The binder covers a surface of the bacterial ribonuclease VapC formed by several helices and their neighbouring loops. Leucine, valine and aromatic side chains make part of it hydrophobic, while aspartates, arginines and a glutamate supply charges of both signs.

Target sequence: MILPDANLLLYAYDSDSPFHKAAAKWWTGLLSGHAPVGLCPVVIFSFLRLATHARVYERPLTVAEATARISSWIERPNVRVLYPGPKHLDVVCSLLTAAGTAGNLVSDAQIAALALEYGAEVHSADTDFARFKGLKWTNPLSHEE

Starting minibinder, 63 residues: VRKKTRNEYHIELIRALLKTGNDQDPRVIEIFRKLDALYAEKARGLSISEMSPFDLAIYRRNQ

Predicted structure:
Amino acid sequence: MILPDANLLLYAYDSDSPFHKAAAKWWTGLLSGHAPVGLCPVVIFSFLRLATHARVYERPLTVAEATARISSWIERPNVRVLYPGPKHLDVVCSLLTAAGTAGNLVSDAQIAALALEYGAEVHSADTDFARFKGLKWTNPLSHEE
Amino acid sequence: VRKKTRNEYHIELIRALLKTGNDQDPRVIEIFRKLDALYAEKARGLSISEMSPFDLAIYRRNQ
Repeated sequence: MILPDANLLLYAYDSDSPFHKAAAKWWTGLLSGHAPVGLCPVVIFSFLRLATHARVYERPLTVAEATARISSWIERPNVRVLYPGPKHLDVVCSLLTAAGTAGNLVSDAQIAALALEYGAEVHSADTDFARFKGLKWTNPLSHEE
Repeated sequence: VRKKTRNEYHIELIRALLKTGNDQDPRVIEIFRKLDALYAEKARGLSISEMSPFDLAIYRRNQ
């Protein structure tokens, strides 16, 4: 199972990003493939917040456009929405304790904890995921054009 | 070391917003200021009627 981070999804829908071509190819490949894809609420909400943000993008998505994108992803037969299980808070706190800090890592730790709970691999451009021991993490853009 | 491009600042902005979840974080505010300055420089040769809504918002913020 692959759990995509919000940064890759944002690049996939930003034609002005230098990462756009690679991220769009990666995302369409996942959505049209057979590998299970897990979307978590933290990632979905981050996409909604940033993709519609008038200070982030010259042409932000409308709320209708952003929610239509999310609906199109969830409608794919290989896509599941991943919710925290009973141990989620314990896993998050353990990851942050082992890293020795919280602050800016709390969002990443929530994603990492869900990946551990579901046996998923995180796909992200954020190298901070390497800080979480036992986590499978790949930057799918690092070896593409 | 050369000046960062708009694309480099934009990548930093997305990273900072995703990590902090806070538009008022001092690092986010500084990145917004850097980007506003770059976009204002781009727009310097435009009349107000030539500005997109995005360009106009930056122009008004930098008055």

The first of the binder's three helices makes most of the contacts, meeting the target's Leu10, Phe19, Leu50 and Val56 and its acidic cluster of Asp108, Asp126 and Asp128. The following loop reaches the target's Arg49 and His53, and the other helices lie by its Arg55, Tyr57 and Glu58.

All structures and binding outcomes here are computational predictions, not measurements. Each design is made from, and compared with, the best one so far, called the reference. Mutations always refer to the binder.

## Design 1: I14K

Ile14, in the binder's first helix, rests against the target's Tyr11. Replacing it with lysine gives a design that ranks worse than the starting reference.

The lysine forms a salt bridge with the target's Asp14 and lies against its Val56 and Tyr57, but the binder's His10 loses its contacts with that same pair, and other contacts shift. The new ion pair probably does not repay the cost of putting a charge in hydrophobic surroundings.

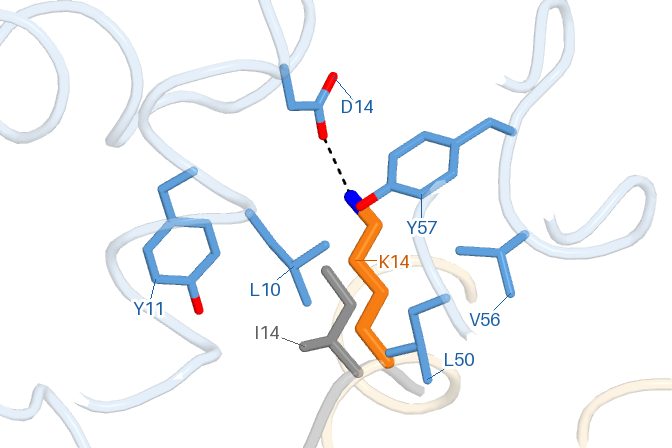
I14K near Tyr11, Asp14, Val56 and Tyr57, with the old side chain in gray, the new one in orange and target residues in blue. Dashes in these pictures mark polar contacts in a single prediction; only those that persist from model to model count as bonds in the text.

## Design 2: I14V, L17A and F54L

Three hydrophobic binder residues shrink together: Ile14, which touches the target's Tyr11; Leu17, which touches its Leu50; and Phe54, in the third helix, which touches its Tyr57 and Glu58. This design ranks far worse.

The binder can no longer be placed reliably on the target. Lost hydrophobic contact is a plausible cause, though no single mutation can be blamed.

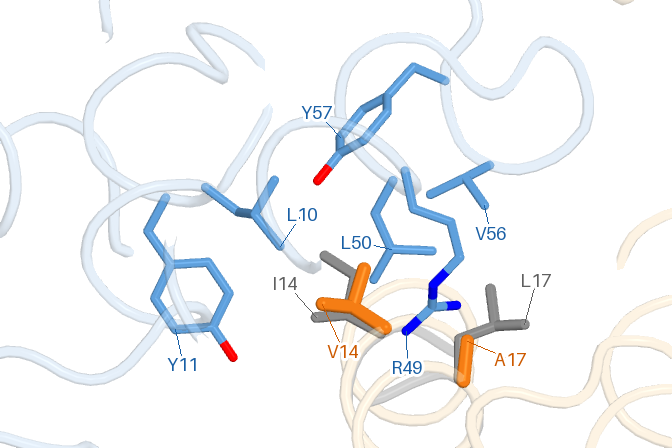
I14V and L17A, with the target's Leu10, Tyr11, Leu50 and Val56.

## Design 3: N7D

The binder's Asn7, early in the first helix, sits against the target's Pro18. With N7D the design ranks better and becomes the reference.

Aspartate keeps the same contact, so the contacts do not explain the gain. Since the two side chains are similar in shape, the added negative charge may be responsible.

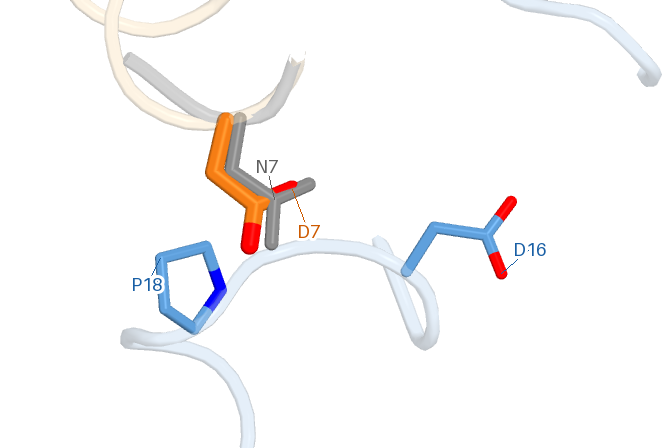
N7D beside the target's Asp16 and Pro18.

## Design 4: S52T

S52T adds a methyl group to a serine in the loop before the binder's third helix, at the edge of contact with the target's Glu58. The result ranks worse, and the reference stands.

Threonine is just as marginal a partner for that glutamate, leaving no evident reason for the decline.

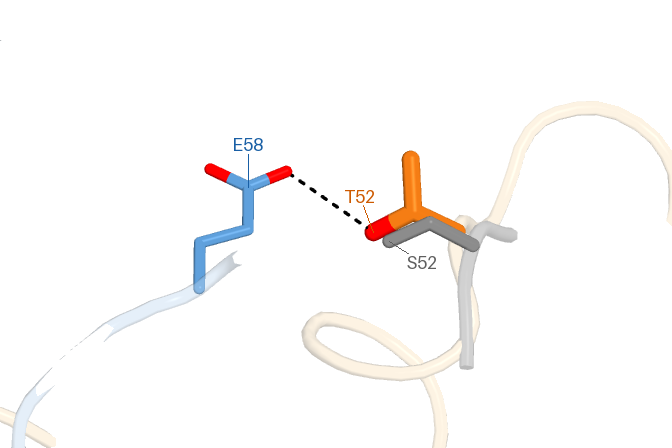
S52T next to the target's Glu58.

## Design 5: D25H, S52T and D55Q

S52T returns alongside D25H, in the loop after the first helix, and D55Q, in the third helix. In the reference the serine grazes the target's Glu58, and neither aspartate has a lasting target contact. The combination ranks better, and all three mutations join N7D in the new reference.

No new contacts appear. Because S52T alone ranks worse, the benefit presumably comes from the other mutations or from their interplay. Removing negative charge may help, as the binder's Asp55 lies near the target's Glu58 in the starting model.

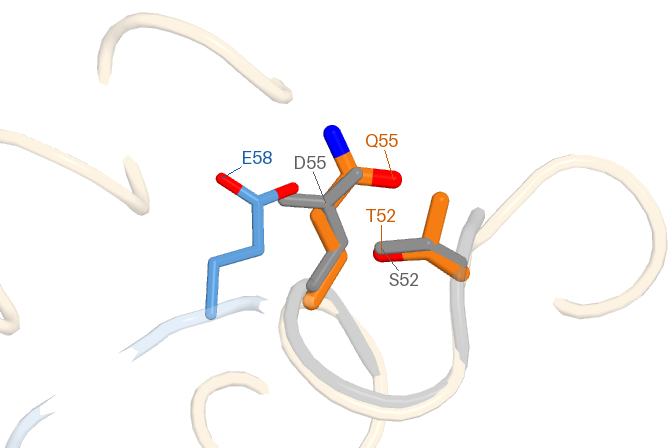
S52T and D55Q, with the target's Glu58.

## Design 6: N22D

The binder's loop residue Asn22 only brushes the target's Arg49. Changing it to aspartate leaves the ranking about the same, and the mutation is not kept.

Although the charges are complementary, the contact stays faint and no salt bridge forms, which may be why nothing is gained.

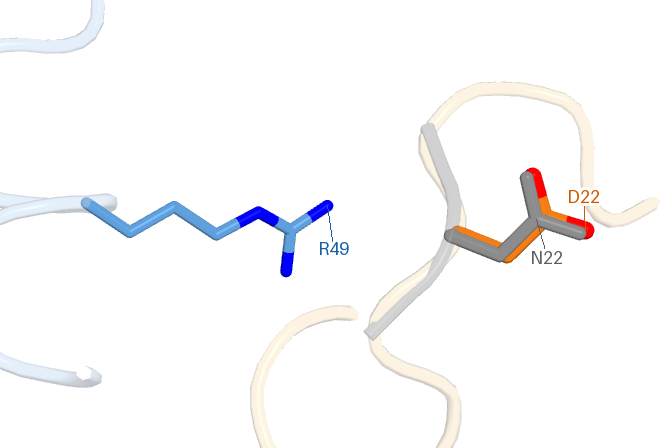
N22D near the target's Arg49.

## Design 7: I14V

I14V is now made alone, in a reference where the binder's Ile14 leans on the target's Leu50. The design ranks about level, so isoleucine stays.

Valine makes only glancing contact with the target's Leu10, Leu50, Val56 and Tyr57, yet a smaller hydrophobic residue seems sufficient. This points to L17A, F54L or the combination as the trouble in design 2, although the background differs.

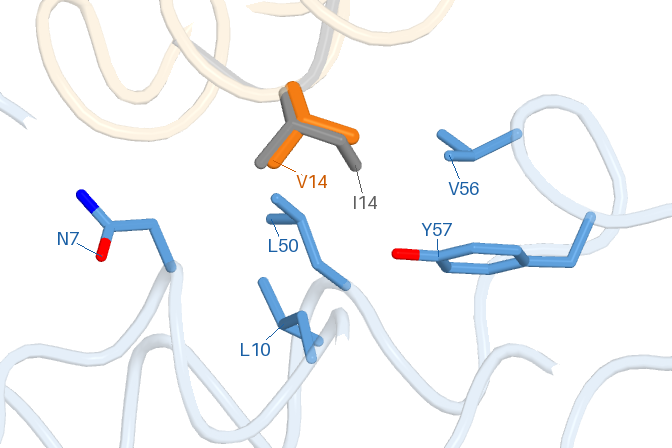
I14V among the target's Leu10, Leu50, Val56 and Tyr57.

## Design 8: Y9L

Y9L replaces a first-helix tyrosine that has no regular partner on the target. The ranking hardly moves, and the reference is retained.

Leucine finds no partner either, consistent with a position outside the interface.

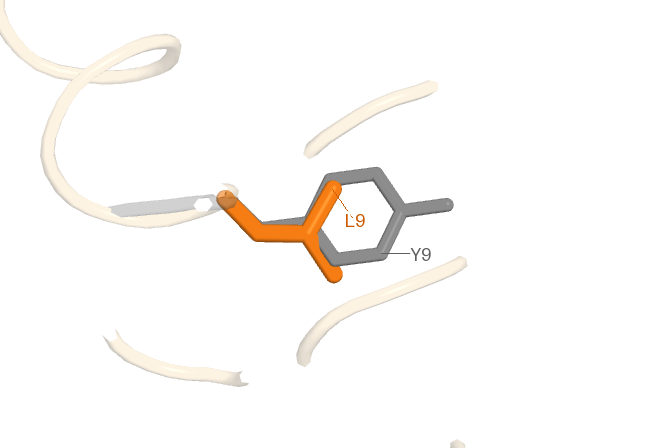
Y9L, with no target residue close enough to be drawn.

## Design 9: R15K, D23E and F32P

The binder's Arg15 forms salt bridges with the target's Asp126 and Asp128. Its Asp23 pairs with the target's Arg49 and hydrogen-bonds to His53, while its Phe32, in the second helix, lies against the target's Arg55. With all three mutated, the design ranks far worse.

No dependable model of the complex emerges. Proline may disrupt the helix, and the two charge-preserving mutations alter the reach of salt bridges, but these effects cannot be separated.

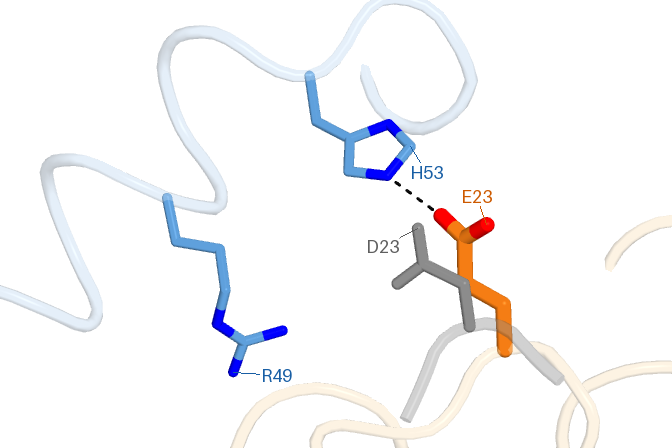
D23E with the target's Arg49 and His53.

## Design 10: I11E, F32R and R61K

This design alters the binder's Ile11, which touches the target's Phe19, along with its Phe32 and Arg61, both in contact with the target's Arg55. It ranks far worse than the reference.

The glutamate still meets the target's Phe19, offering a charge to a nonpolar ring. The new arginine and lysine both lie near the target's positively charged Arg55. A poor hydrophobic match and added repulsion are both likely contributors.

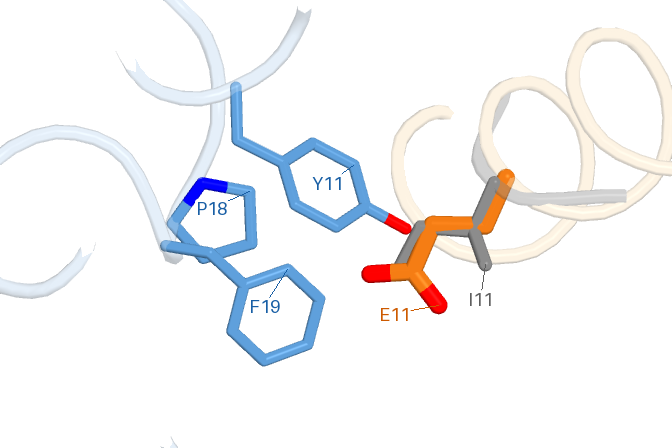
I11E near the target's Tyr11, Pro18 and Phe19.

## Design 11: I58V

Ile58, in the binder's third helix, makes no consistent contact with VapC. Shortening it to valine has little effect on rank and is not carried forward.

The valine also stays clear of the target, so the missing methyl group probably matters little.

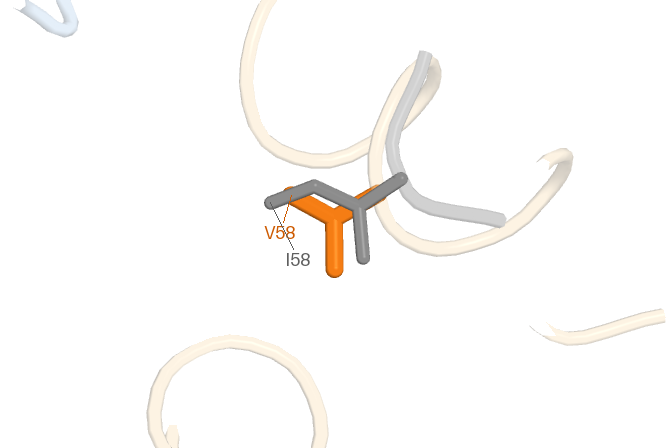
I58V, with no target residue within drawing range.

## Design 12: R61Y

Near the binder's C-terminus, Arg61 lies against the target's Arg55 despite their like charges. Tyrosine in its place ranks far worse.

The tyrosine makes no sustained target contact, and the binder's Phe54 parts from the target's Tyr57. Arginines can stack against each other, and such a contact may help position the third helix, outweighing the repulsion.

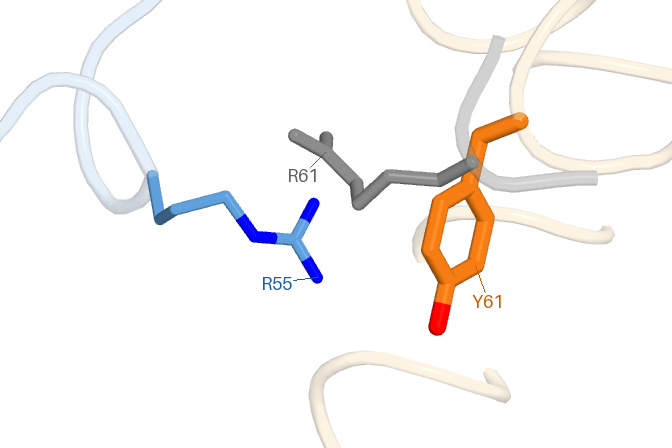
R61Y and the target's Arg55.

## Design 13: I14E, G21A and F54S

In the reference, the binder's Ile14 meets the target's Leu50, its Gly21 skims the target's Arg49, and its Phe54 covers the target's Tyr57 and Glu58. The triple mutant ranks far worse.

The glutamate hydrogen-bonds to the target's Tyr57 but approaches its negatively charged Asp14, and the serine hydrogen-bonds to its Glu58. The alanine presses on the target's Arg49, which loses its salt bridge to the binder's Asp23. The new hydrogen bonds apparently cannot offset the repulsion and lost contacts, though each mutation's share is unknown.

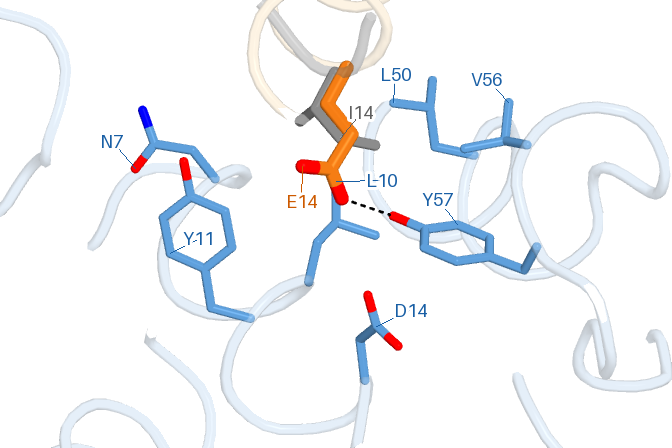
I14E among the target's Tyr11, Asp14, Leu50 and Tyr57.

## Design 14: A16L

A16L enlarges a first-helix alanine that does not engage the target. The design ranks roughly equal to the reference, which is kept.

The leucine gains no stable contact, suggesting that the extra bulk falls outside the interface.

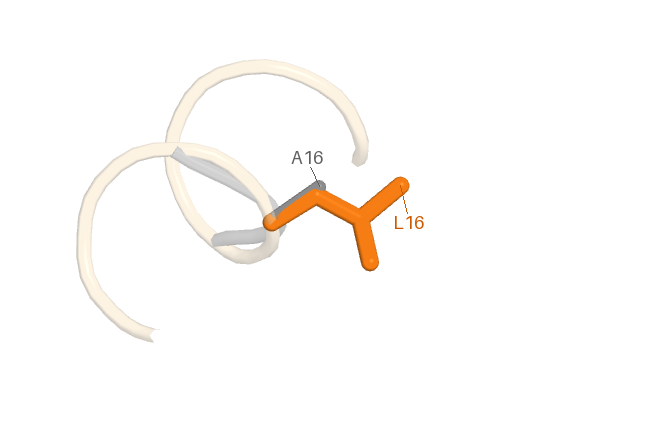
A16L, with no target residue near enough to show.

## Design 15: R6K, L18A and K19R

These mutations all fall in the binder's first helix. Arg6 lightly contacts the target's Asp16, and Leu18 nestles among the target's Ala6, Asn7, Leu10 and Leu50. The binder's Lys19 lies along the target's Asn104 and forms salt bridges with the acidic cluster. Together the mutations rank far worse.

Alanine scarcely reaches the target, and the new arginine keeps the target's Asp126 and Asp128 but loses its Asp108. The binder's Ile14, Asp23 and Phe54 also lose contacts. Vacating the leucine's niche is a plausible cause, though it is not tested alone.

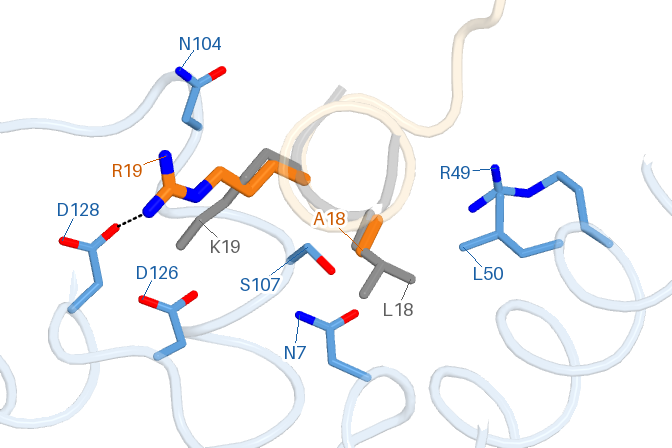
L18A and K19R, with the target's Asn7, Leu50, Asn104, Asp126 and Asp128.

## Design 16: L17D

The binder's Leu17 rests on the target's Leu50 and makes a backbone hydrogen bond to its Arg49. L17D yields a design that ranks far worse.

Its position on VapC is too uncertain for contacts to be assigned. Aspartate probably both removes a hydrophobic contact and brings a charge that is costly to bury.

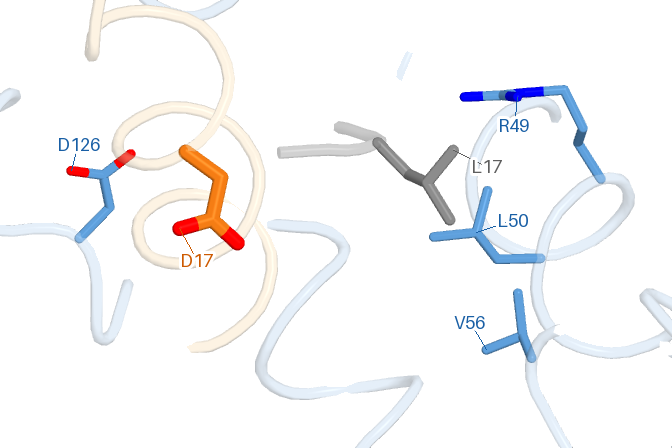
L17D laid onto the reference's pose, with the target's Arg49, Leu50, Val56 and Asp126.

## Design 17: L17M, T20L and D36N

Here the binder's Leu17, against the target's Leu50, changes together with two other residues: Thr20, which just reaches the target's Asn104, and Asp36, which forms a salt bridge from the second helix to the target's Arg55. The ranking is far worse.

Methionine spreads over the target's Leu50, His53 and Val56, while the new leucine remains peripheral. Asparagine loses the target's Arg55, and the binder's Asp23 loses its salt bridge and hydrogen bond. These polar losses may outweigh the wider hydrophobic contact.

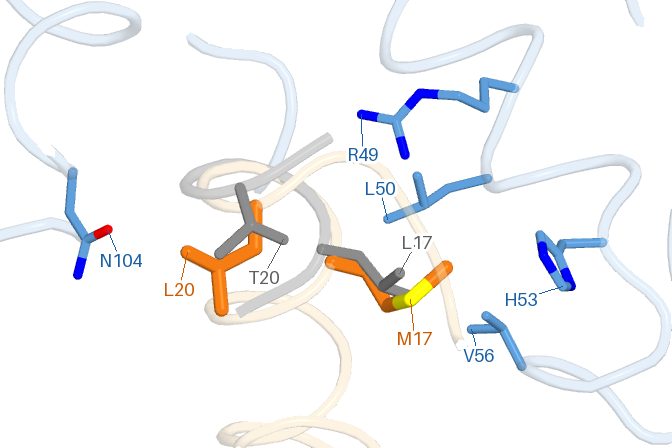
L17M and T20L, with the target's Arg49, Leu50, His53, Val56 and Asn104.

## Design 18: F54S

On its own, F54S removes the binder's aromatic ring from the target's Tyr57 and Glu58. This design ranks worse and is set aside.

The serine still touches the target's Glu58, now joined by the binder's Pro53, but the ring's contact with the tyrosine is gone, which likely explains the decline. The larger drop in design 13 suggests that I14E, G21A or both add a further penalty there.

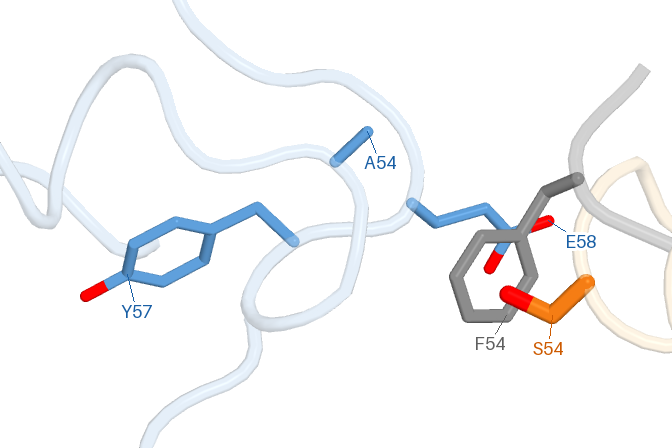
F54S beside the target's Ala54, Tyr57 and Glu58.

## The final design and what VapC favours

The best overall is design 5, carrying N7D, D25H, S52T and D55Q. It ranks far better than the start, and its interface is predicted with confidence.

Final sequence: VRKKTRDEYHIELIRALLKTGNDQHPRVIEIFRKLDALYAEKARGLSISEMTPFQLAIYRRNQ

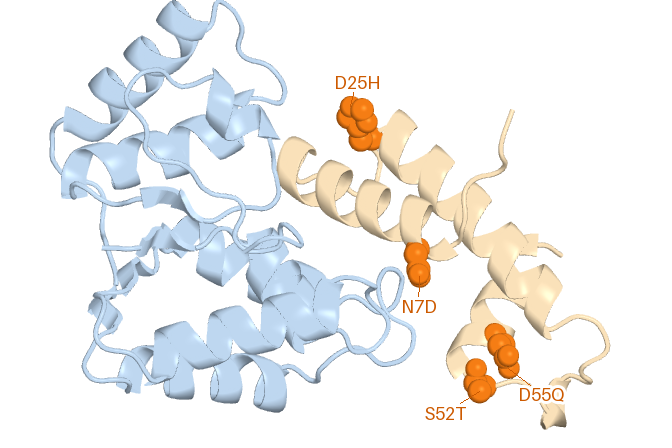
The final complex, with VapC in pale blue, the binder in pale orange and the side chains that differ from the start as orange spheres.

The predictions favour a first helix that presents hydrophobic side chains at binder positions 11, 13, 14, 17 and 18, with His10 hydrogen-bonding to the backbone of the target's Val56. Position 14 accepts isoleucine or valine but fares worse with lysine, and position 17 strongly prefers leucine to aspartate. In the other helices, the binder's Phe54 outranks serine beside the target's Tyr57, and its Arg61 far outranks tyrosine beside the target's Arg55.

Around this core, the favoured binder sets Arg15 and Lys19 against the acidic cluster, Asp23 against the target's Arg49 and His53, and Phe32 and Asp36 against the target's Arg55. Support for these choices, and for the binder's Ile11 and Leu18, comes only from modelled contacts and combined mutations. Binder positions 9, 16, 22 and 58 tolerate the substitutions tried, and the gains arise at the margins of the interface without new contacts. For predicted binding, the changes to avoid are charges in the hydrophobic core, drastic shortening of its side chains, and substitutions that disturb the surrounding salt bridges.